The target was thiamine biosynthesis protein ThiS from Planctomycetota.

Target sequence: MLSLTINGKKREFAAGLIKATLSSLLDELGINHATIVAEVDGEIIKRQDFDETKLSSGQRIELVRFVGGG

Starting nanobody (VHH), numbered sequentially along the chain: QLQLQESGPGLVKPSETLSLTCTVSGGSVTNRRVVWSWIRQPPGKGLEWIGHIYYDGDTYYNPSLENRVTISVDTSKNQFSLKLSSVTAADTAVYYCARLNPGAEGEDYYDYRGQGTLVTVSS

This is the structural model for those sequences.
């Protein structure tokens, strides 16, 4: 069981999310990797590092789109 | 108090290079928790992301513009810059520099944005 806080909301993922990487999380959420900036526990993770960034329960993840707000 | 200020020519001739500088005060361009962005809004249209630069100088650009865009940072002047080459009338827009802060709470992850500067491409 992988328990994360994503954009301020707690989410739990079954052990079937076997790779437990930022890439696999984004795939599970249906998010296009090229459209977001990611931060894990306060540290910005560049798109080139998504595949190699391992996740652990209790981490805080922020996913932010390149949005031209309003 | 963090402030961002765009500067550069407001009129650029077709085929030339648009060049803008964003001066950051009250904070540092090397802040590891933020990303520095250029966005623009053509008249009557929505905002378009141009690109951004990370604290260590790595850049990512909008694929539709990437052949013409260079974003750079000057840590000694606490500035980051945009160059857009081979401009046409389609590049006429209000250009903004902005800070993307994934850790900020709220609806807009650009927690600071400049006033914007109109750049007109015209002969």
């Amino acid at each position: 069981m992988l328990s994360l806080t994503i954009n301020g909301k707690k989410r739990e993922f079954a052990a079937g999310l076997i790779k437990a990487t930022l890439s696999s999380l984004l795939d599970e959420l249906g998010i296009n990797h090229a459209t977001i900036v990611a931060e894990v526990d306060g540290e910005i993770i560049k798109r080139q590092d998504f595949d190699e960034t391992k996740l652990s329960s209790g981490q805080r993840i922020e996913l932010v789109r390149f949005v031209g707000g309003g | 108090q963090l402030q961002l200020q765009e500067s550069g020519p407001g009129l650029v001739k077709p085929s030339e290079t648009l060049s803008l500088t964003c001066t950051v005060s009250g904070g540092s361009v090397t802040n590891r928790r933020v990303v520095w962005s250029w966005i623009r809004q053509p008249p009557g249209k929505g905002l378009e992301w141009i690109g951004h630069i990370y604290y260590d100088g790595d850049t990512y650009y909008n694929p539709s513009l990437e052949n013409r865009v260079t974003i750079s940072v000057d840590t000694s002047k606490n500035q980051f810059s945009l160059k857009l080459s081979s401009v046409t009338a389609a590049d006429t827009a209000v250009y903004y520099c902005a800070r993307l802060n994934p850790g900020a709470e709220g609806e807009d992850y650009y927690d600071y944005r400049g006033q914007g500067t109109l750049v007109t491409v015209s002969s």

All structures and binding effects described here were computed, and none was measured.

Step 1 made two replacements in the binder, R to Y at position 33 and H to G at position 52, and predicted affinity was lower than for the starting design. R33 in CDR1 had rested against target G42, and H52 in CDR2 against target F66. The variant could not be placed reliably on the target. Glycine may have left the F66 ring without a partner, but the two effects could not be separated.

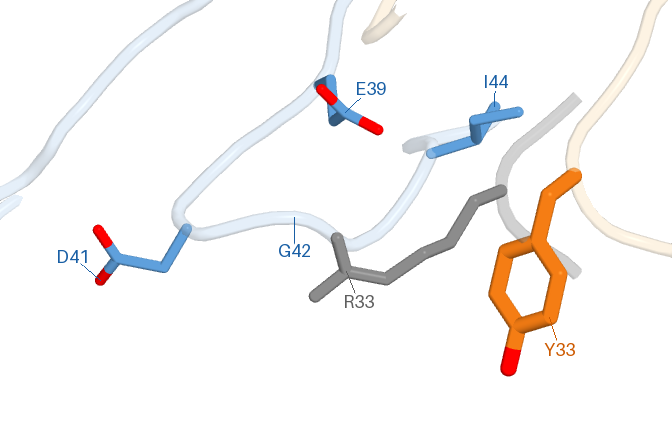
R to Y at position 33 near target E39, G42 and I44, with the old side chain gray, the new one orange and target residues blue. The close-ups each come from a single predicted structure, whose polar contacts are dashed; the text follows the consensus of the predictions, so the two can differ.

Step 2 combined P to V at position 102 with Y to E at position 109, both in CDR3. The pair was predicted to diminish binding. Binder P102 had fitted against target E39, I44 and V64, while Y109 had only grazed target V64. No dependable pose emerged, so the loss of proline's fit or rigidity was only a possible cause.

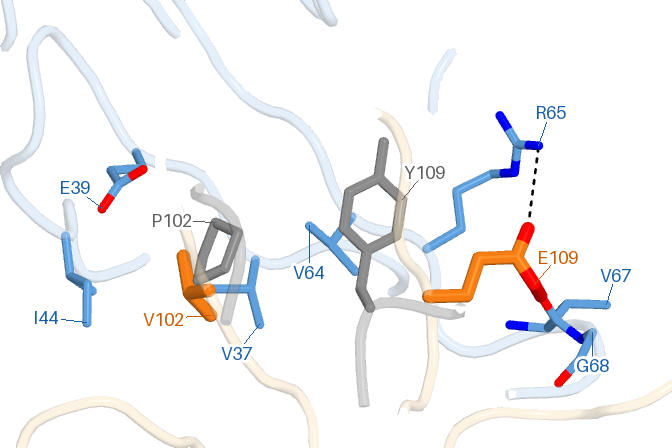
P to V at position 102 and Y to E at position 109, with target E39, I44, V64 and R65.

In step 3, Y to D at position 54 was predicted to be harmful. This CDR2 tyrosine had lain against target I44 and K46. The new geometry was uncertain, but a charge complementary to the lysine apparently could not substitute for a ring covering the nonpolar parts of both residues.

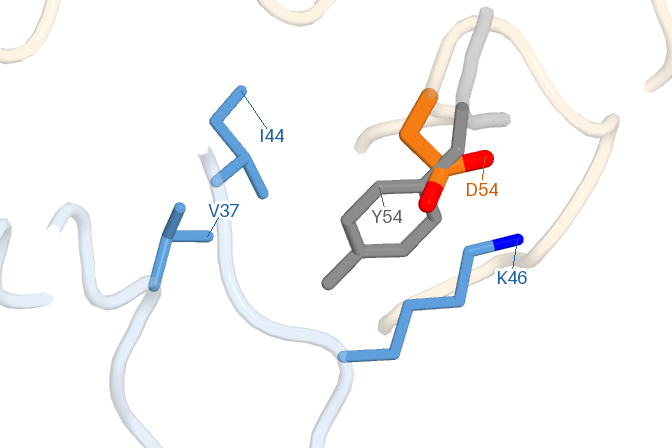
Y to D at position 54, beside target V37, I44 and K46.

Step 4 paired Y to D at position 60 with P to A at position 102, and predicted affinity was about unchanged. Binder D60 kept the tyrosine's contact with target R47 and added a salt bridge to it. A102 still met target I44 but no longer E39 or V64, and binder R33 left target G42. A gain and a loss may have cancelled, and the starting design remained the current lead.

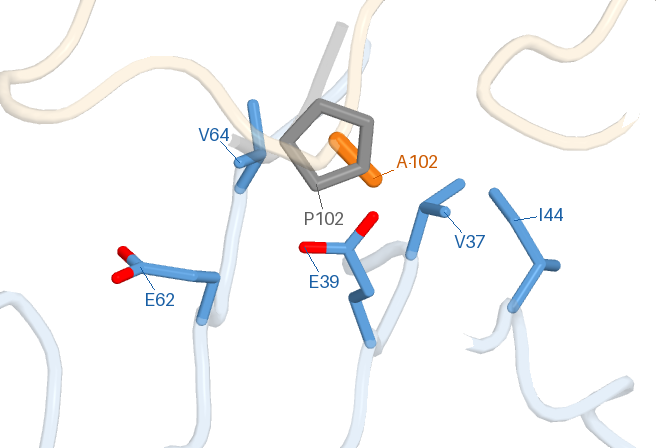
P to A at position 102, among target E39, I44 and V64.

Step 5, D to Q at position 58, was predicted to be harmless but no improvement, and it was not kept. Glutamine still leaned on target K46, without the aspartate's salt bridge. That bridge seemed dispensable, perhaps because binder D56 also paired with the lysine.

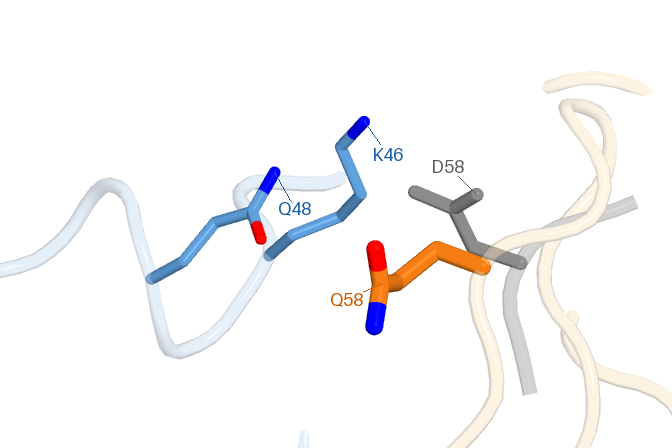
D to Q at position 58, next to target K46 and Q48.

Step 6 tried P to Y at position 102 alone and scored below the current lead. Proline's contacts with target E39, I44 and V64 gave way to an unresolved binding mode. The site probably had too little room for an aromatic ring, or the loop depended on proline's constrained backbone.

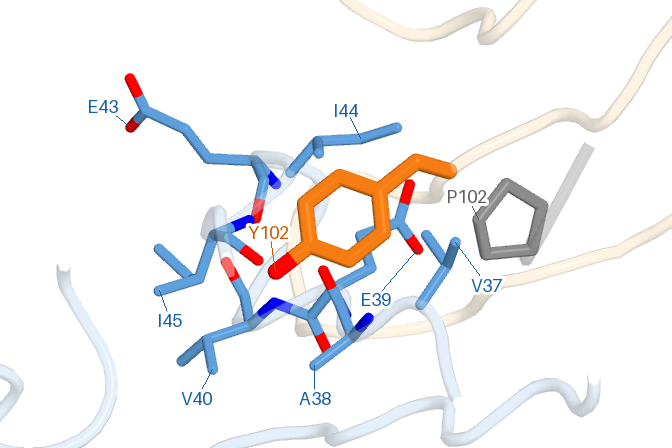
P to Y at position 102, overlaid on the earlier design's pose near target V37, E39 and I44.

Step 7 brought V to W at position 34 and D to E at position 56, which together lowered predicted affinity. Binder V34 had just brushed target I44, and D56 had formed a salt bridge with target K46. Glutamate preserved the charge with a longer reach, and tryptophan added much bulk. Without a trustworthy pose, neither could be singled out.

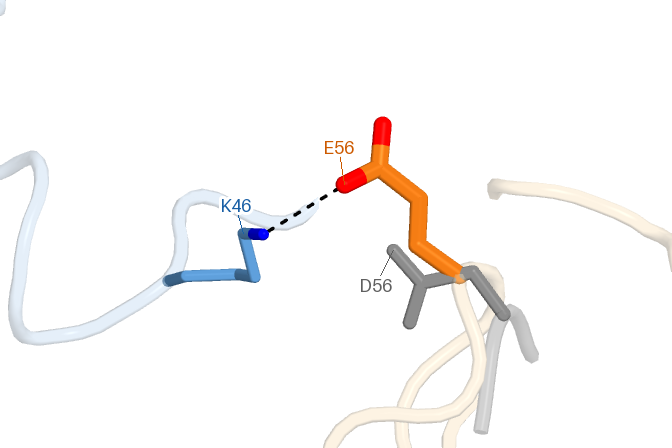
D to E at position 56, with target K46.

In step 8, Y to G at position 109 was predicted to boost binding, and the variant became the current lead. The tyrosine had only skimmed target V64, and glycine lay just as lightly against V64 and R65. Elsewhere, binder Y60 gained a hydrogen bond to target R47. Removing a large, little-used side chain may have let the binder settle more comfortably, although the local contacts explained little.

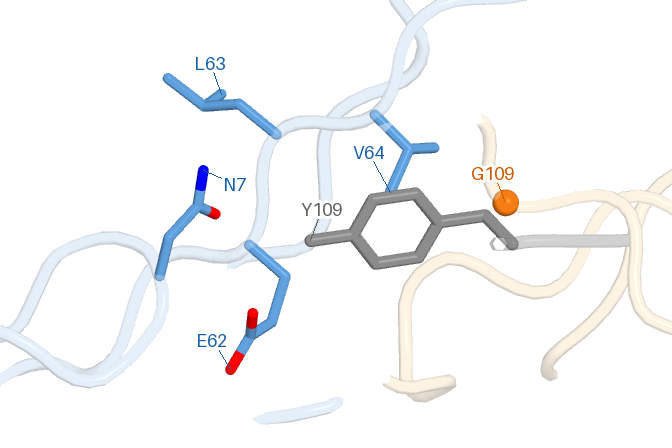
Y to G at position 109, near target E62, L63 and V64.

Step 9 changed Y to W at position 110 and scored below the new lead. Tryptophan extended the tyrosine's contact with target F66 to V67. Meanwhile binder Y60 lost its hydrogen bond to target R47, and binder Y54 gained one to that residue's backbone. The larger ring may have shifted the binder at a cost that outweighed the added packing.

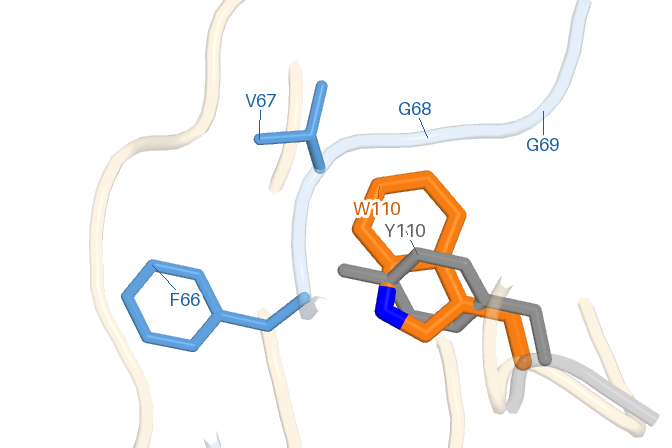
Y to W at position 110, alongside target F66, V67 and G68.

Step 10 joined R to K at position 33 with Y to R at position 60, and predicted affinity fell. Binder R33 had by then been only loosely near target E39, G42 and I44, whereas K33 hydrogen-bonded to the G42 backbone. R60 bonded to the backbone of target H33, A34 and I36, but gave up the tyrosine's hydrogen bond to target R47 and put a positive charge beside it. Repulsion plausibly outweighed the new bonds.

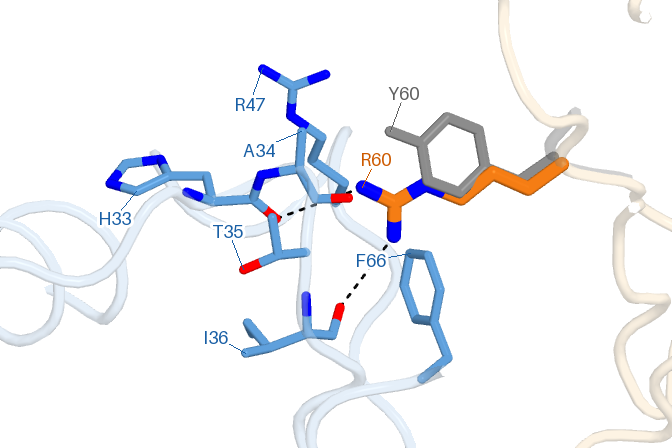
Y to R at position 60, with target H33, A34, I36 and R47.

With V to L at position 35 and Y to W at position 60, step 11 scored far below the current lead. Binder V35 had lightly touched target V37 and I44. Y60 had sat against target R47 and F66, hydrogen-bonding to the arginine. Enlarging both side chains may have crowded the interface, but no reliable complex was obtained to show it.

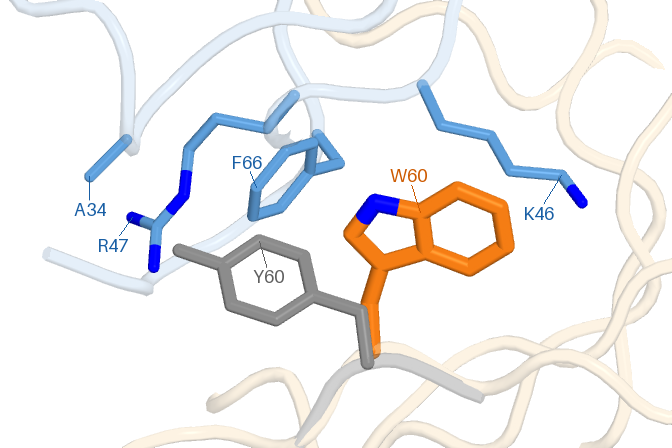
Y to W at position 60, overlaid on the earlier design's pose near target R47 and F66.

Step 12 introduced D to L at position 56 and P to W at position 102. Predicted affinity was far lower, and the binder's placement was uncertain. Leucine could not reproduce the salt bridge to target K46, and tryptophan was probably too large for proline's place against target E39, I44 and V64, as step 6 had suggested for tyrosine.

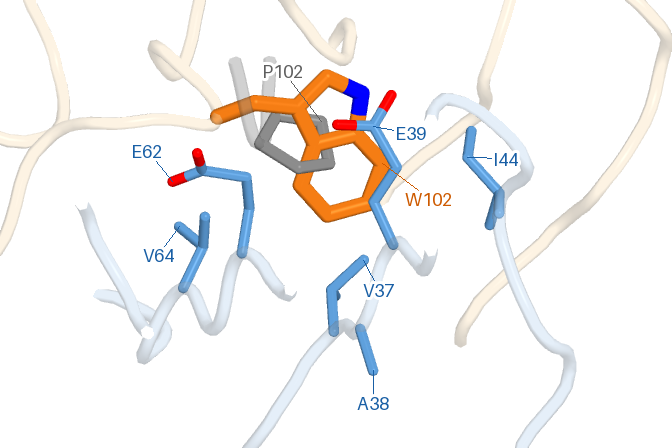
P to W at position 102, amid target E39, I44, E62 and V64.

Step 13 made the replacements Y to E at position 60 and E to R at position 105. They were predicted to be helpful, and both entered the current lead. Binder E60 gave up the tyrosine's contact with target F66 but stayed against target R47, forming a salt bridge to its side chain and a hydrogen bond to its backbone. Position 105 had no stable target contact before or after. The contacts pointed to E60, though a longer-range charge effect from R105 could not be excluded.

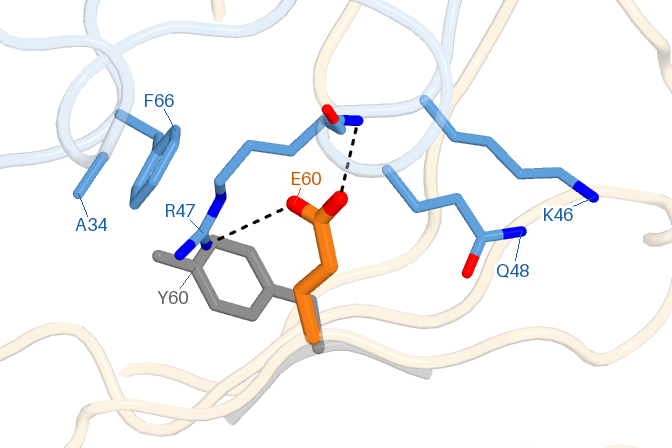
Y to E at position 60, near target K46, R47 and F66.

In step 14, D to Y at position 56 and E to T at position 60 were predicted to diminish binding sharply. These replacements removed the acids that had paired with target K46 and R47, and no convincing pose remained. Charge matching at this basic patch appeared important, although each replacement's share was unknown.

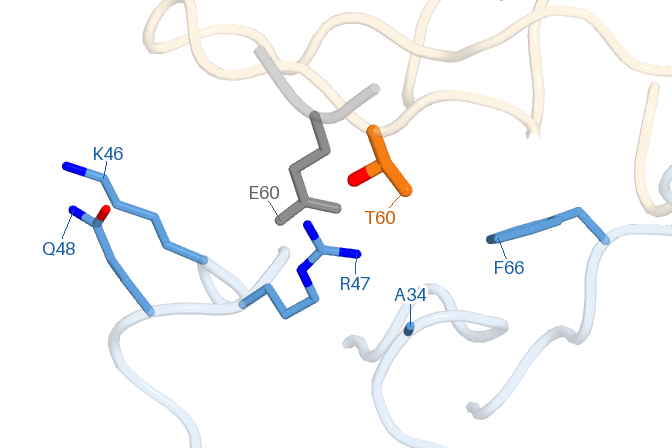
E to T at position 60, with target K46, R47 and Q48.

Step 15 tested V to L at position 35 by itself, and predicted affinity was lower. Leucine pressed against target V37 and I44, which valine had scarcely reached. However, binder R33 lost the salt bridge it made with target E39 in the current lead. Closer packing seemed to have come at the expense of a more useful neighboring interaction.

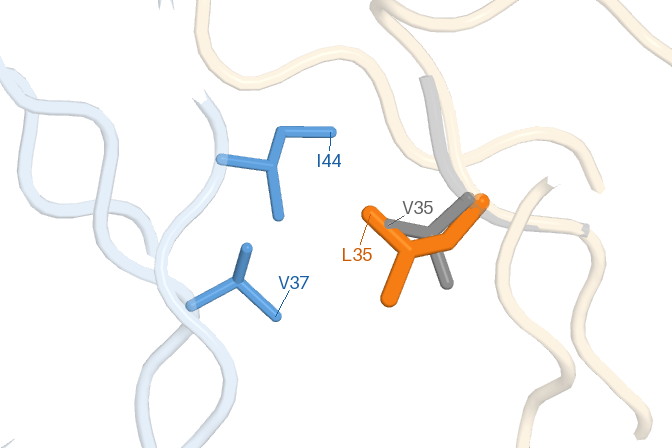
V to L at position 35, facing target V37 and I44.

Step 16 combined G to R at position 103 with D to Y at position 108. Predicted affinity was higher, and both were carried forward. Where glycine had made no lasting contact, R103 formed a salt bridge with target E39 and lay against target E62. D108 had only brushed target V64, R65 and G70, whereas Y108 stretched along target R65, F66, V67 and G68 and hydrogen-bonded to the G68 backbone. Binder W49 also reached target V67, and binder G109 made a backbone-to-backbone hydrogen bond with target R65. These gains apparently outweighed the lost packing of binder E60 on target R47 and of binder P102 on target V64. Either replacement, or both, could have been responsible.

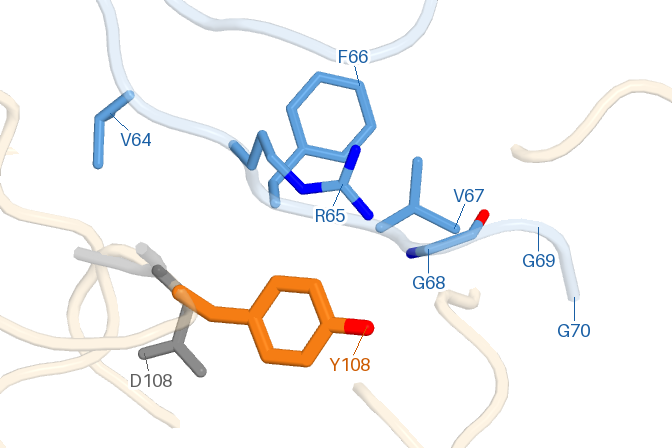
D to Y at position 108, along target V64 through G70.

Step 17, R to N at position 33 with N to M at position 101, was predicted to be harmful. N33 traded the salt bridge to target E39 for a hydrogen bond to the target G42 backbone, and M101 lost the asparagine's faint contact with target V64. Binder V35 and E60 gained packing on target I44 and R47, respectively. But binder Y108 lost its contact with target F66 and its bond to G68, and binder G109 lost its bond to target R65. The cost may have come from both the missing charge pair and a loosened CDR3.

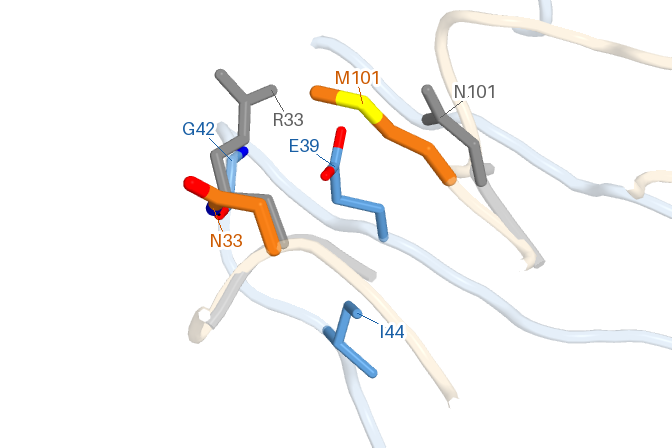
R to N at position 33 and N to M at position 101, with target E39, G42 and I44.

Step 18 applied V to A at position 34 and Y to D at position 108, and scored below the current lead. Alanine lost valine's marginal contact with target I44. Of the tyrosine's run from target R65 to G68, aspartate retained only V67. This suggested that Y108 mattered even with R103 present, though the replacement at position 34 prevented a clean test.

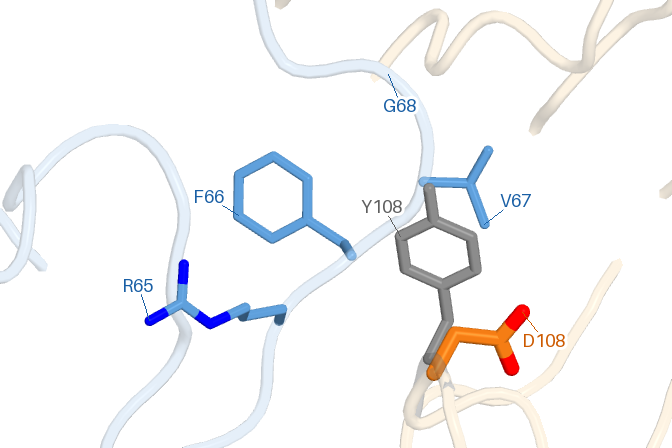
Y to D at position 108, beside target R65, F66, V67 and G68.

In step 19, R to Y at position 33 alone lowered predicted affinity. The salt bridge with target E39 disappeared, and tyrosine offered only glancing contact with target G42 and I44. As in step 17, a neutral side chain seemed a poor substitute for arginine opposite this acid.

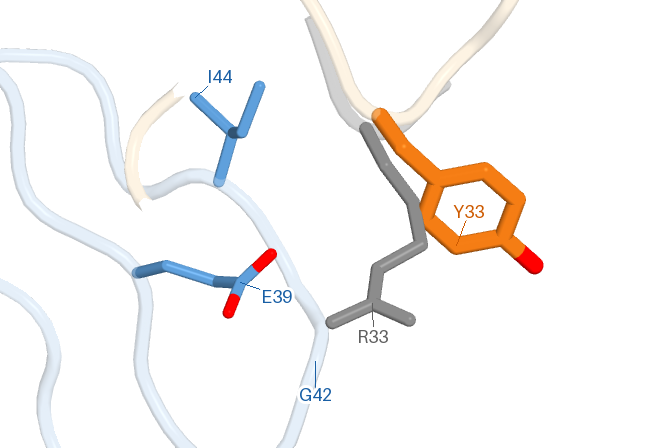
R to Y at position 33, near target E39, G42 and I44.

The best design overall came from step 16, with predicted affinity far higher than at the start. It carried Y to E at position 60, G to R at position 103, E to R at position 105, D to Y at position 108 and Y to G at position 109, and its interface was modelled with confidence.

Final sequence: QLQLQESGPGLVKPSETLSLTCTVSGGSVTNRRVVWSWIRQPPGKGLEWIGHIYYDGDTEYNPSLENRVTISVDTSKNQFSLKLSSVTAADTAVYYCARLNPRARGEYGYDYRGQGTLVTVSS

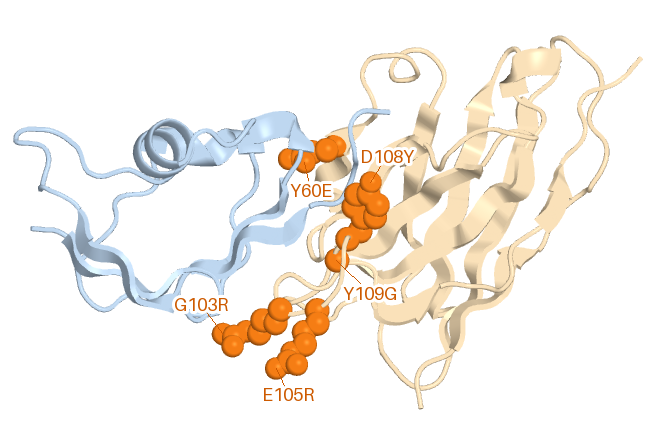
The whole final complex, with the target pale blue, the binder pale orange and side chains that differ from the start as orange spheres.

The predictions favored a binder that matched the target's charged patches. Acidic CDR2 residues suited target K46 and R47: binder D56 and D58 paired with the lysine, though position 58 tolerated glutamine, and E60 held the arginine's backbone in the final model. Arginines suited the acidic patch, with binder R32 opposite target E43, and R33 and R103 opposite target E39.

On the nonpolar surface, the predictions favored an aromatic Y54 over target I44 and K46, and compact side chains at binder positions 35 and 102. Binder W49, H52, L100, Y108 and Y110 gathered around target F66, with L100 also covering target V37 and V64. Binder Y108, G109 and Y110 hydrogen-bonded to the target backbone between R65 and G68, with glycine preferred to tyrosine in the middle.

Single replacements argued against extra bulk at binder positions 35, 102 and 110, and against giving up Y54 or R33. Paired replacements, less decisively, argued against a positive charge beside target R47 and against removing the acids at positions 56 and 60. Added contact tended to raise predicted affinity only when the charge pairing around it was preserved.